The target is a DUF2203 family protein from Chloroflexota, possibly just one domain of it: MPAKFFTVEEANALLPEIEPLMLSLQRLNQELLEVRGRMAAWQWKARANGHLAMPDLEADARRARELAEEVQALVRRVEALGCEVKDLDLGLVDFPALRNGRPVYLCWRLGEPQVAYWHELDTGFAGRRPIDW

The starting binder is a 117-residue nanobody: QVQLQESGGGLVQAGGSLRLSCKASGIIISIHYMTWYRQAPGKERELVALITPGGFPRTVDSVKGRFTISRDNVQNTVYLEMNNLKPEDTAVYYCNAIRKGRKEEYWGQGTQVTVSS

Predicted starting complex, target first:
């Protein structure tokens, strides 16, 4: 992955490539959570009832593995552009940057039309502030 | 007491190599952003390279492909491997630590790197 610090313009230029990937990641992550929820429910029912054959659990286990692999592959694609995926539900991406010669993150999430915020290394999304450079 | 102790500086001919070390005590480097800065005479201090708590290195464009930041969490030490050194790399190199999740920043005393033409 590129090991660089981004300008605001460079980060914004990647959004057309990043946004569809993050939309896919958000959707796949939601499906993965649903599948894992069904698997947990099946395991509880099987323990309570003593059932030995669980073909729905095996299908869900296979689907969960497929989804996890797809999520990992898409995260790698986004991060190969030099940014960092921080939250799949919010669709949150951070770009390493410099502000007055100091390391910070530029911050973008799904639904935002452009990279418009930054935060300190130590504060994350909750501490983000409008870009002022 | 937190201490960052840089070592490995010195005089080297252009095209040569050096490896800087920053040994940390009083902190755990794997939960900090560890950074190398440099300051040449008459110039402002500038960032050179950073390694995140997760172990992901970043470098500025002026040293890309020549400098590599790495770390050893067991020895609690951060390294800067500098290859193909140029006279413009001459500076005092400083180690810096910023704690993830807390407003704590620490600086080392620096180590001199001098690259002769």
């Amino acid at each position: 992955m590129p090991a660089k610090f981004f300008t605001v313009e460079e980060a914004n230029a990647l959004l057309p490539e990043i946004e569809p990937l993050m939309l896919s990641l958000q959707r796949l992550n939601q499906e993965l959570l649903e599948v894992r929820g069904r698997m947990a429910a099946w395991q509880w029912k099987a323990r309570a009832n003593g059932h030995l054959a669980m073909p729905d659990l095996e299908a869900d286990a296979r689907r969960a593995r497929e989804l996890a692999e797809e999520v990992q592959a898409l995260v790698r694609r986004v991060e190969a552009l030099g940014c960092e995926v921080k939250d799949l539900d919010l669709g949150l991406v951070d770009f390493p940057a410099l502000r007055n010669g100091r390391p910070v993150y530029l911050c973008w999430r799904l639904g935002e039309p452009q990279v418009a915020y930054w935060h300190e290394l130590d504060t994350g999304f909750a501490g983000r502030r409008p870009i002022d450079w | 007491q937190v201490q960052l102790q840089e070592s490995g500086g010195g005089l080297v001919q252009a095209g040569g190599s050096l490896r800087l070390s920053c040994k940390a005590s009083g902190i755990i480097i794997s939960i900090h952003y560890m950074t190398w800065y440099r300051q040449a005479p008459g110039k402002e201090r500038e960032l050179v390279a950073l390694i995140t708590p997760g172990g992901f290195p970043r470098t500025v464009d002026s040293v890309k492909g020549r400098f590599t930041i790495s770390r050893d969490n067991v020895q609690n030490t951060v390294y800067l491997e500098m290859n193909n050194l140029k006279p413009e790399d001459t500076a005092v190199y400083y180690c810096n630590a910023i704690r993830k999740g807390r407003k704590e920043e620490y600086w080392g005393q620096g180590t001199q790197v001098t690259v002769s033409s």

Numbering is sequential along each chain, without an antibody scheme. The site combines the target's N-terminal segment, including Ala3 and Phe5, with a strand surface bearing Glu84, Pro96, Leu98, Pro103 and Tyr105, and the nearby loop residue Leu121. The nanobody meets it with CDR2, framework residues Leu47 and Val60, Tyr33 of CDR1 and Glu105 of CDR3. All structures and binding effects here are computed, and none has been tested experimentally.

The first step, p.Tyr33Val, replaces the CDR1 ring that lies against target Tyr105 and Leu121. The variant is predicted to bind far more weakly. It has no reliable placement on the target, perhaps because a short, branched side chain cannot cover that patch.

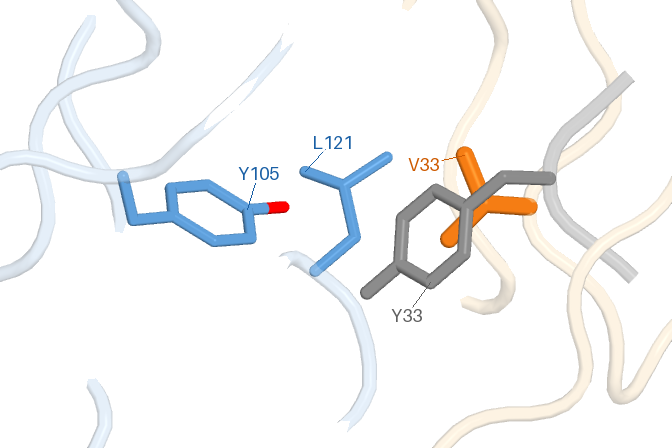
The p.Tyr33Val change beside target Tyr105 and Leu121, with the old side chain gray, the new one orange and target residues blue. The close-ups each come from a single predicted structure, whose polar contacts are dashed; the text follows the consensus of the predictions, so the two can differ.

In CDR2, p.Phe56Glu changes a residue resting on target Met1. Predicted binding is greatly reduced, and the docking becomes uncertain. Losing a hydrophobic side chain while bringing negative charge near target Glu84 is a plausible cause.

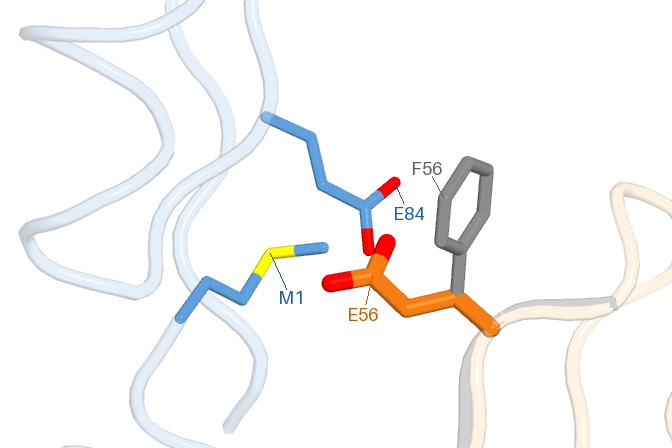
The p.Phe56Glu variant laid onto the earlier pose, with target Met1 and Glu84.

Next, p.Arg102Gln alters a CDR3 arginine that only grazes target Asp122. It is predicted to be tolerated, without displacing the starting design as the running best. Glutamine makes the same marginal contact, so the charge seems dispensable.

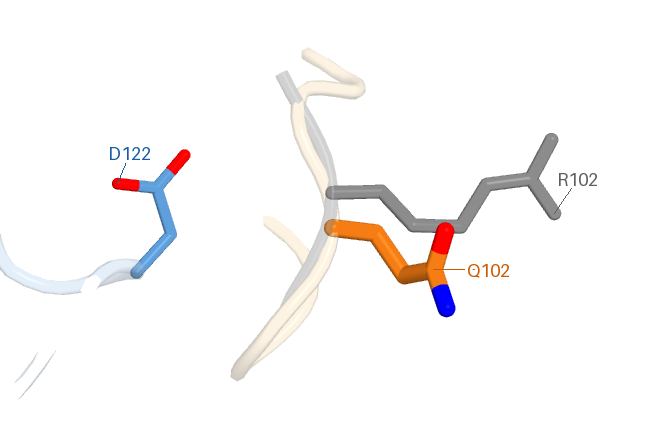
The p.Arg102Gln change near target Asp122.

Also in CDR3, p.Lys100Thr replaces a lysine with no persistent target contact. This is predicted to be severely damaging, and no dependable complex emerges. The contacts offer no explanation, though the lysine might influence the loop's shape.

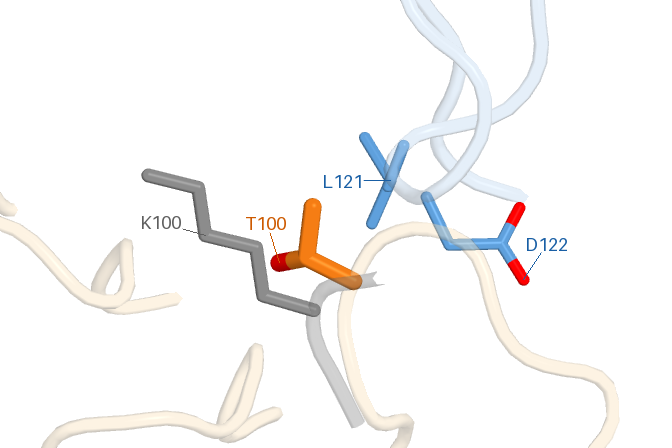
The p.Lys100Thr variant laid onto the earlier pose, with target Leu121 and Asp122.

With p.Tyr33Phe, the binder's ring against target Tyr105 and Leu121 loses its hydroxyl. Predicted binding is essentially unchanged, and the starting design stays. Phenylalanine keeps both contacts, although binder Phe56 leaves target Met1. In this background the ring appears to be enough.

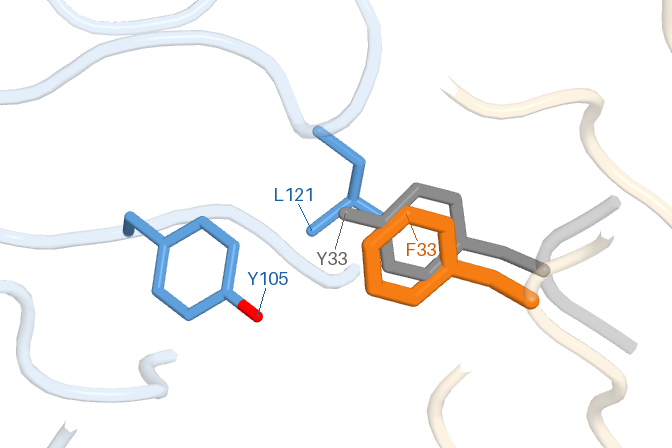
The p.Tyr33Phe change with target Tyr105 and Leu121.

The next step pairs p.Gly54Arg with p.Phe56Leu in CDR2, where the glycine has no steady contact and the phenylalanine touches target Met1. The pair is predicted to bind much more tightly and becomes the running best. Arg54 forms a salt bridge with target Glu79, on a helix, while Leu56 settles against target Glu84. A positive charge should suit this acidic region, but the step cannot separate the two contributions.

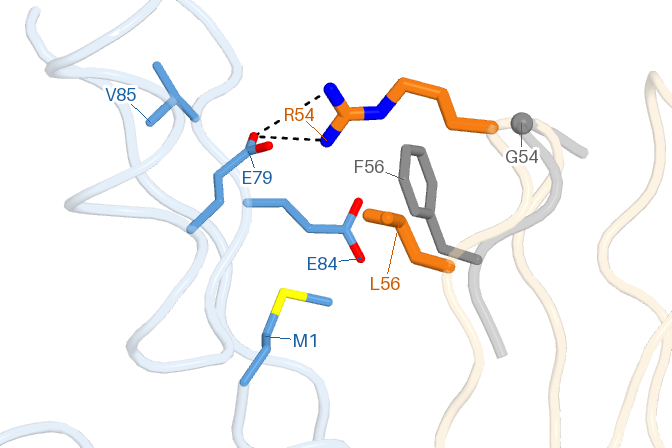
The p.Gly54Arg and p.Phe56Leu changes with target Met1, Glu79, Glu84 and Val85.

On that new background, p.Asn96Gln lengthens a residue at the base of CDR3 that has no regular target partner. It is predicted to weaken binding. Glutamine finds no partner either, and the salt bridge from binder Glu105 to target Arg102 disappears, suggesting an indirect disturbance of the loop.

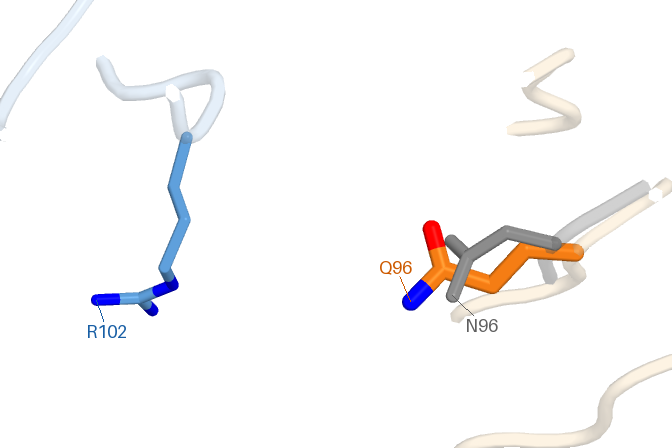
The p.Asn96Gln change with target Arg102.

In CDR1, p.Ile29Val trims a side chain that stands clear of the target. Predicted binding stays about level, and the running best is kept. Valine is equally uninvolved, as expected for a conservative change outside the interface.

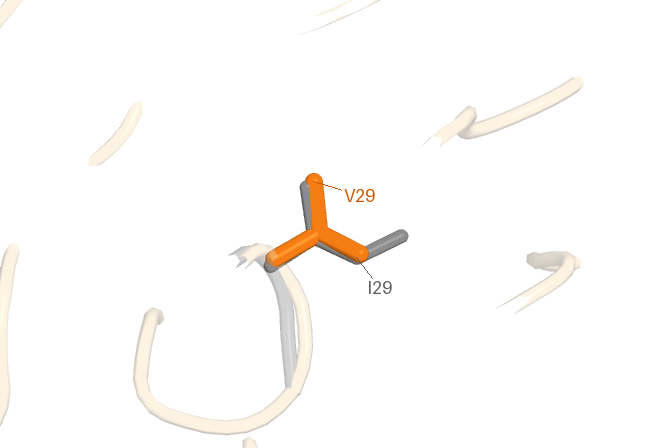
The p.Ile29Val change, with no target residue close enough to draw.

Then p.Tyr33Phe is combined with p.Arg102Leu. Binder Tyr33 now hydrogen-bonds to target Tyr105 as well as packing against it and Leu121, while binder Arg102 still brushes target Asp122. Together the changes are predicted to bind more weakly. Phe33 keeps the packing but loses the hydrogen bond, and Leu102 hardly reaches Asp122. The missing hydroxyl, a nonpolar residue beside an acid, or both could be responsible.

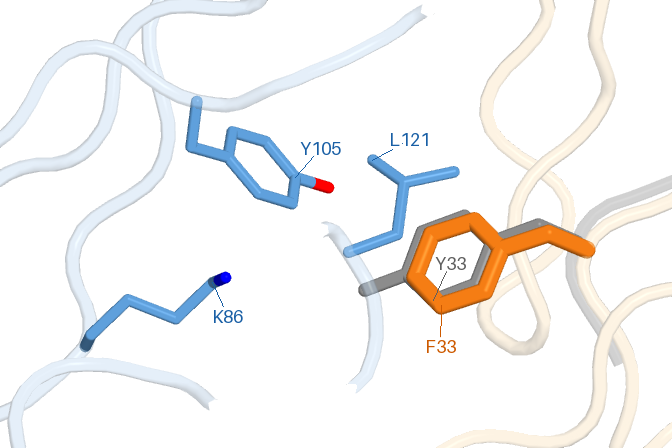
The p.Tyr33Phe change with target Lys86, Tyr105 and Leu121.

A single change, p.Arg102Tyr, puts a ring where the binder's arginine skims target Asp122. Predicted binding falls sharply, leaving the binder's position in doubt. So slight a contact does not explain this; since glutamine was tolerated earlier, CDR3 may prefer a flexible polar residue here.

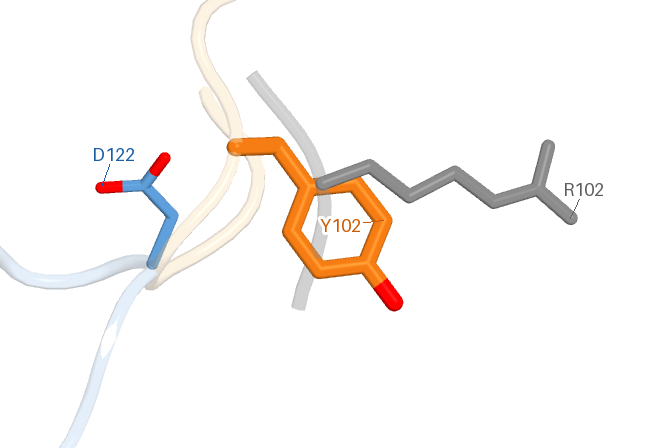
The p.Arg102Tyr variant laid onto the earlier pose, with target Asp122.

Back in CDR2, p.Leu56Phe comes with p.Arg58Tyr. The leucine lies on target Glu84; the arginine covers target Ala3, Phe5 and Pro96, hydrogen-bonds to the Gly82 backbone and forms a salt bridge with Glu84. The combination is predicted to be tolerated and is not carried forward. Phe56 touches target Glu79 and Glu84, while Tyr58 loses the salt bridge, keeps the other contacts and adds target Lys4. Binder Thr52 now hydrogen-bonds to Glu84, and binder Leu50 moves from target Pro103 to Phe5. Gains and losses may roughly cancel.

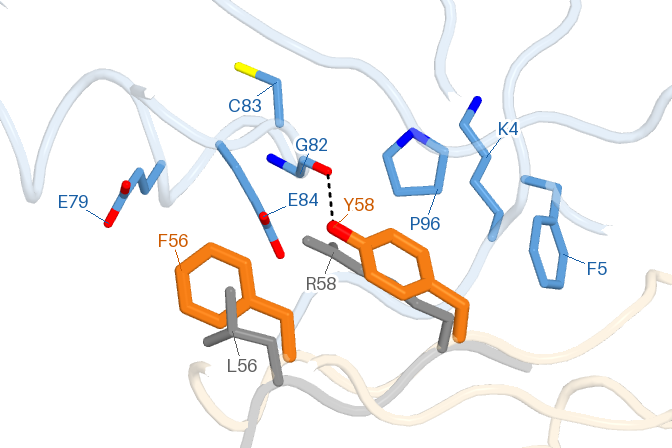
The p.Leu56Phe and p.Arg58Tyr changes with target Lys4, Phe5, Glu79, Gly82, Glu84 and Pro96.

The change p.Ile28Ser makes a CDR1 residue small and polar at a position with no lasting target contact. It is predicted to be advantageous and joins the running best. Serine also stays off the target, so contacts do not account for the gain; an effect on loop conformation is possible.

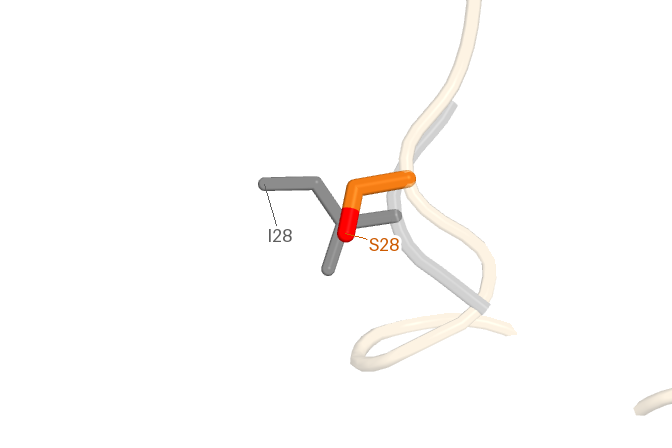
The p.Ile28Ser change, with no target residue near enough to show.

With p.Tyr33Leu, an aliphatic side chain replaces the binder's ring on target Tyr105 and Leu121. The variant is predicted to bind much more weakly and cannot be placed with confidence. Taken with valine and phenylalanine, this suggests that the patch needs a flat aromatic surface, with hydrophobicity alone insufficient.

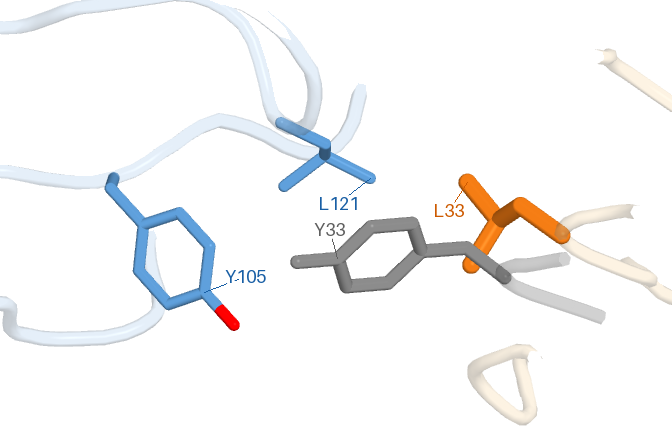
The p.Tyr33Leu change with target Tyr105 and Leu121.

At the start of CDR2, p.Leu50Tyr enlarges a residue that sits on target Pro103. It is predicted to weaken binding substantially. Tyrosine touches both Pro103 and target Phe5, and binder Arg58 and Ile98 gain packing on target Glu84 and Asp122, respectively. However, the backbone hydrogen bond between binder Thr59 and target Ala3 is lost. The ring probably wedges the chains apart there, at a cost the added contacts cannot repay.

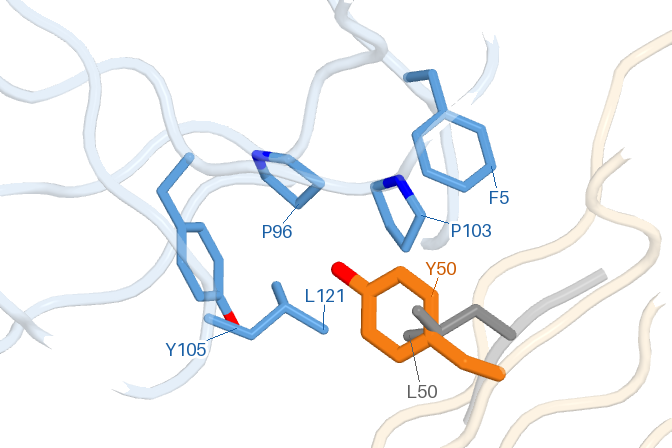
The p.Leu50Tyr change with target Phe5, Pro96, Pro103, Tyr105 and Leu121.

Next comes p.Arg58Val, removing the CDR2 arginine that covers target Ala3, Phe5 and Pro96 and bonds to Glu84 and the Gly82 backbone. Predicted binding is improved, making this the running best. Valine gives up both polar interactions but packs against target Ala3, Lys4, Phe5 and Pro96. Binder Thr52 packs on and hydrogen-bonds to Glu84, and binder Leu50 shifts from target Pro103 to Phe5. The tyrosine-containing pair showed a similar rearrangement without a gain, so valine's compact fit in this largely nonpolar spot may be what helps.

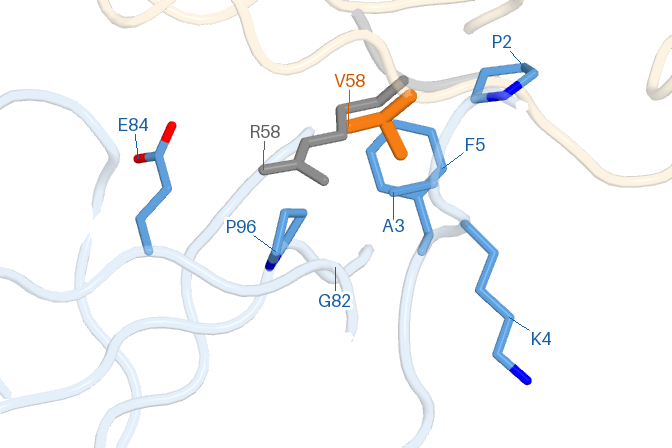
The p.Arg58Val change with target Ala3, Lys4, Phe5, Gly82, Glu84 and Pro96.

The change p.Arg54Leu replaces a CDR2 arginine that forms a salt bridge with target Glu79, lies along Glu84 and Lys86, and hydrogen-bonds to the Val85 backbone. It is predicted to be damaging and is not kept. Leucine retains only the Glu84 packing, which supports a contribution from arginine's charge and reach.

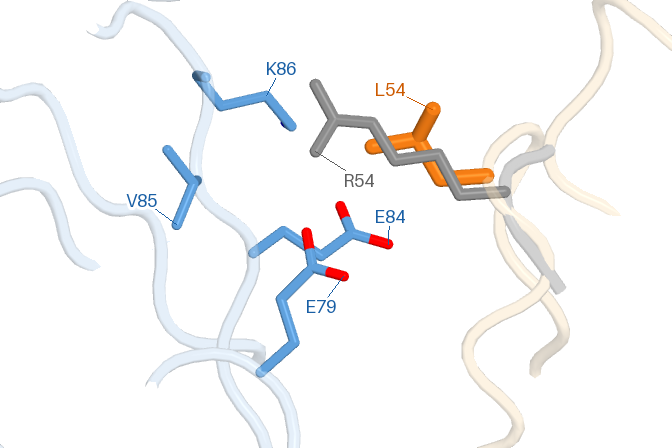
The p.Arg54Leu change with target Glu79, Glu84, Val85 and Lys86.

The best design overall carries p.Ile28Ser, p.Gly54Arg, p.Phe56Leu and p.Arg58Val. Its interface is confidently modeled, and it is predicted to bind far more tightly than the starting nanobody.

Its sequence is: QVQLQESGGGLVQAGGSLRLSCKASGISISIHYMTWYRQAPGKERELVALITPRGLPVTVDSVKGRFTISRDNVQNTVYLEMNNLKPEDTAVYYCNAIRKGRKEEYWGQGTQVTVSS

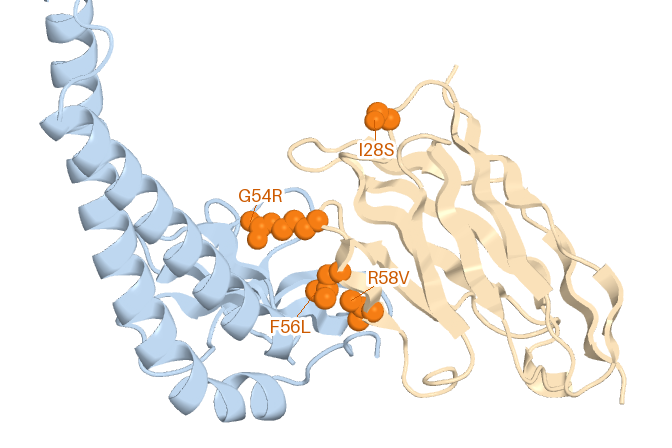
The final complex, with the target pale blue, the binder pale orange and side chains that differ from the start as orange spheres.

For this target, the predictions favor an interface centered on CDR2. Binder position 54 suits a long, positive side chain reaching target Glu79, with Thr52 hydrogen-bonding to target Glu84. Binder position 56 suits a hydrophobic residue, and 58 a compact nonpolar one against target Phe5 and Pro96. Binder Leu47, Leu50 and Val60 also gather around Phe5, while the backbones of binder Pro57 and Thr59 bond to target Ala3. Binder position 33 needs an aromatic ring, most safely tyrosine, against target Tyr105 and Leu121, and binder Glu105 pairs with target Arg102.

Away from direct contact, the predictions favor Ser28 and keeping Asn96 and Lys100 in the binder. They argue against valine or leucine at binder position 33, a bulky ring at 50, leucine at 54, an acid at 56 and tyrosine at 102.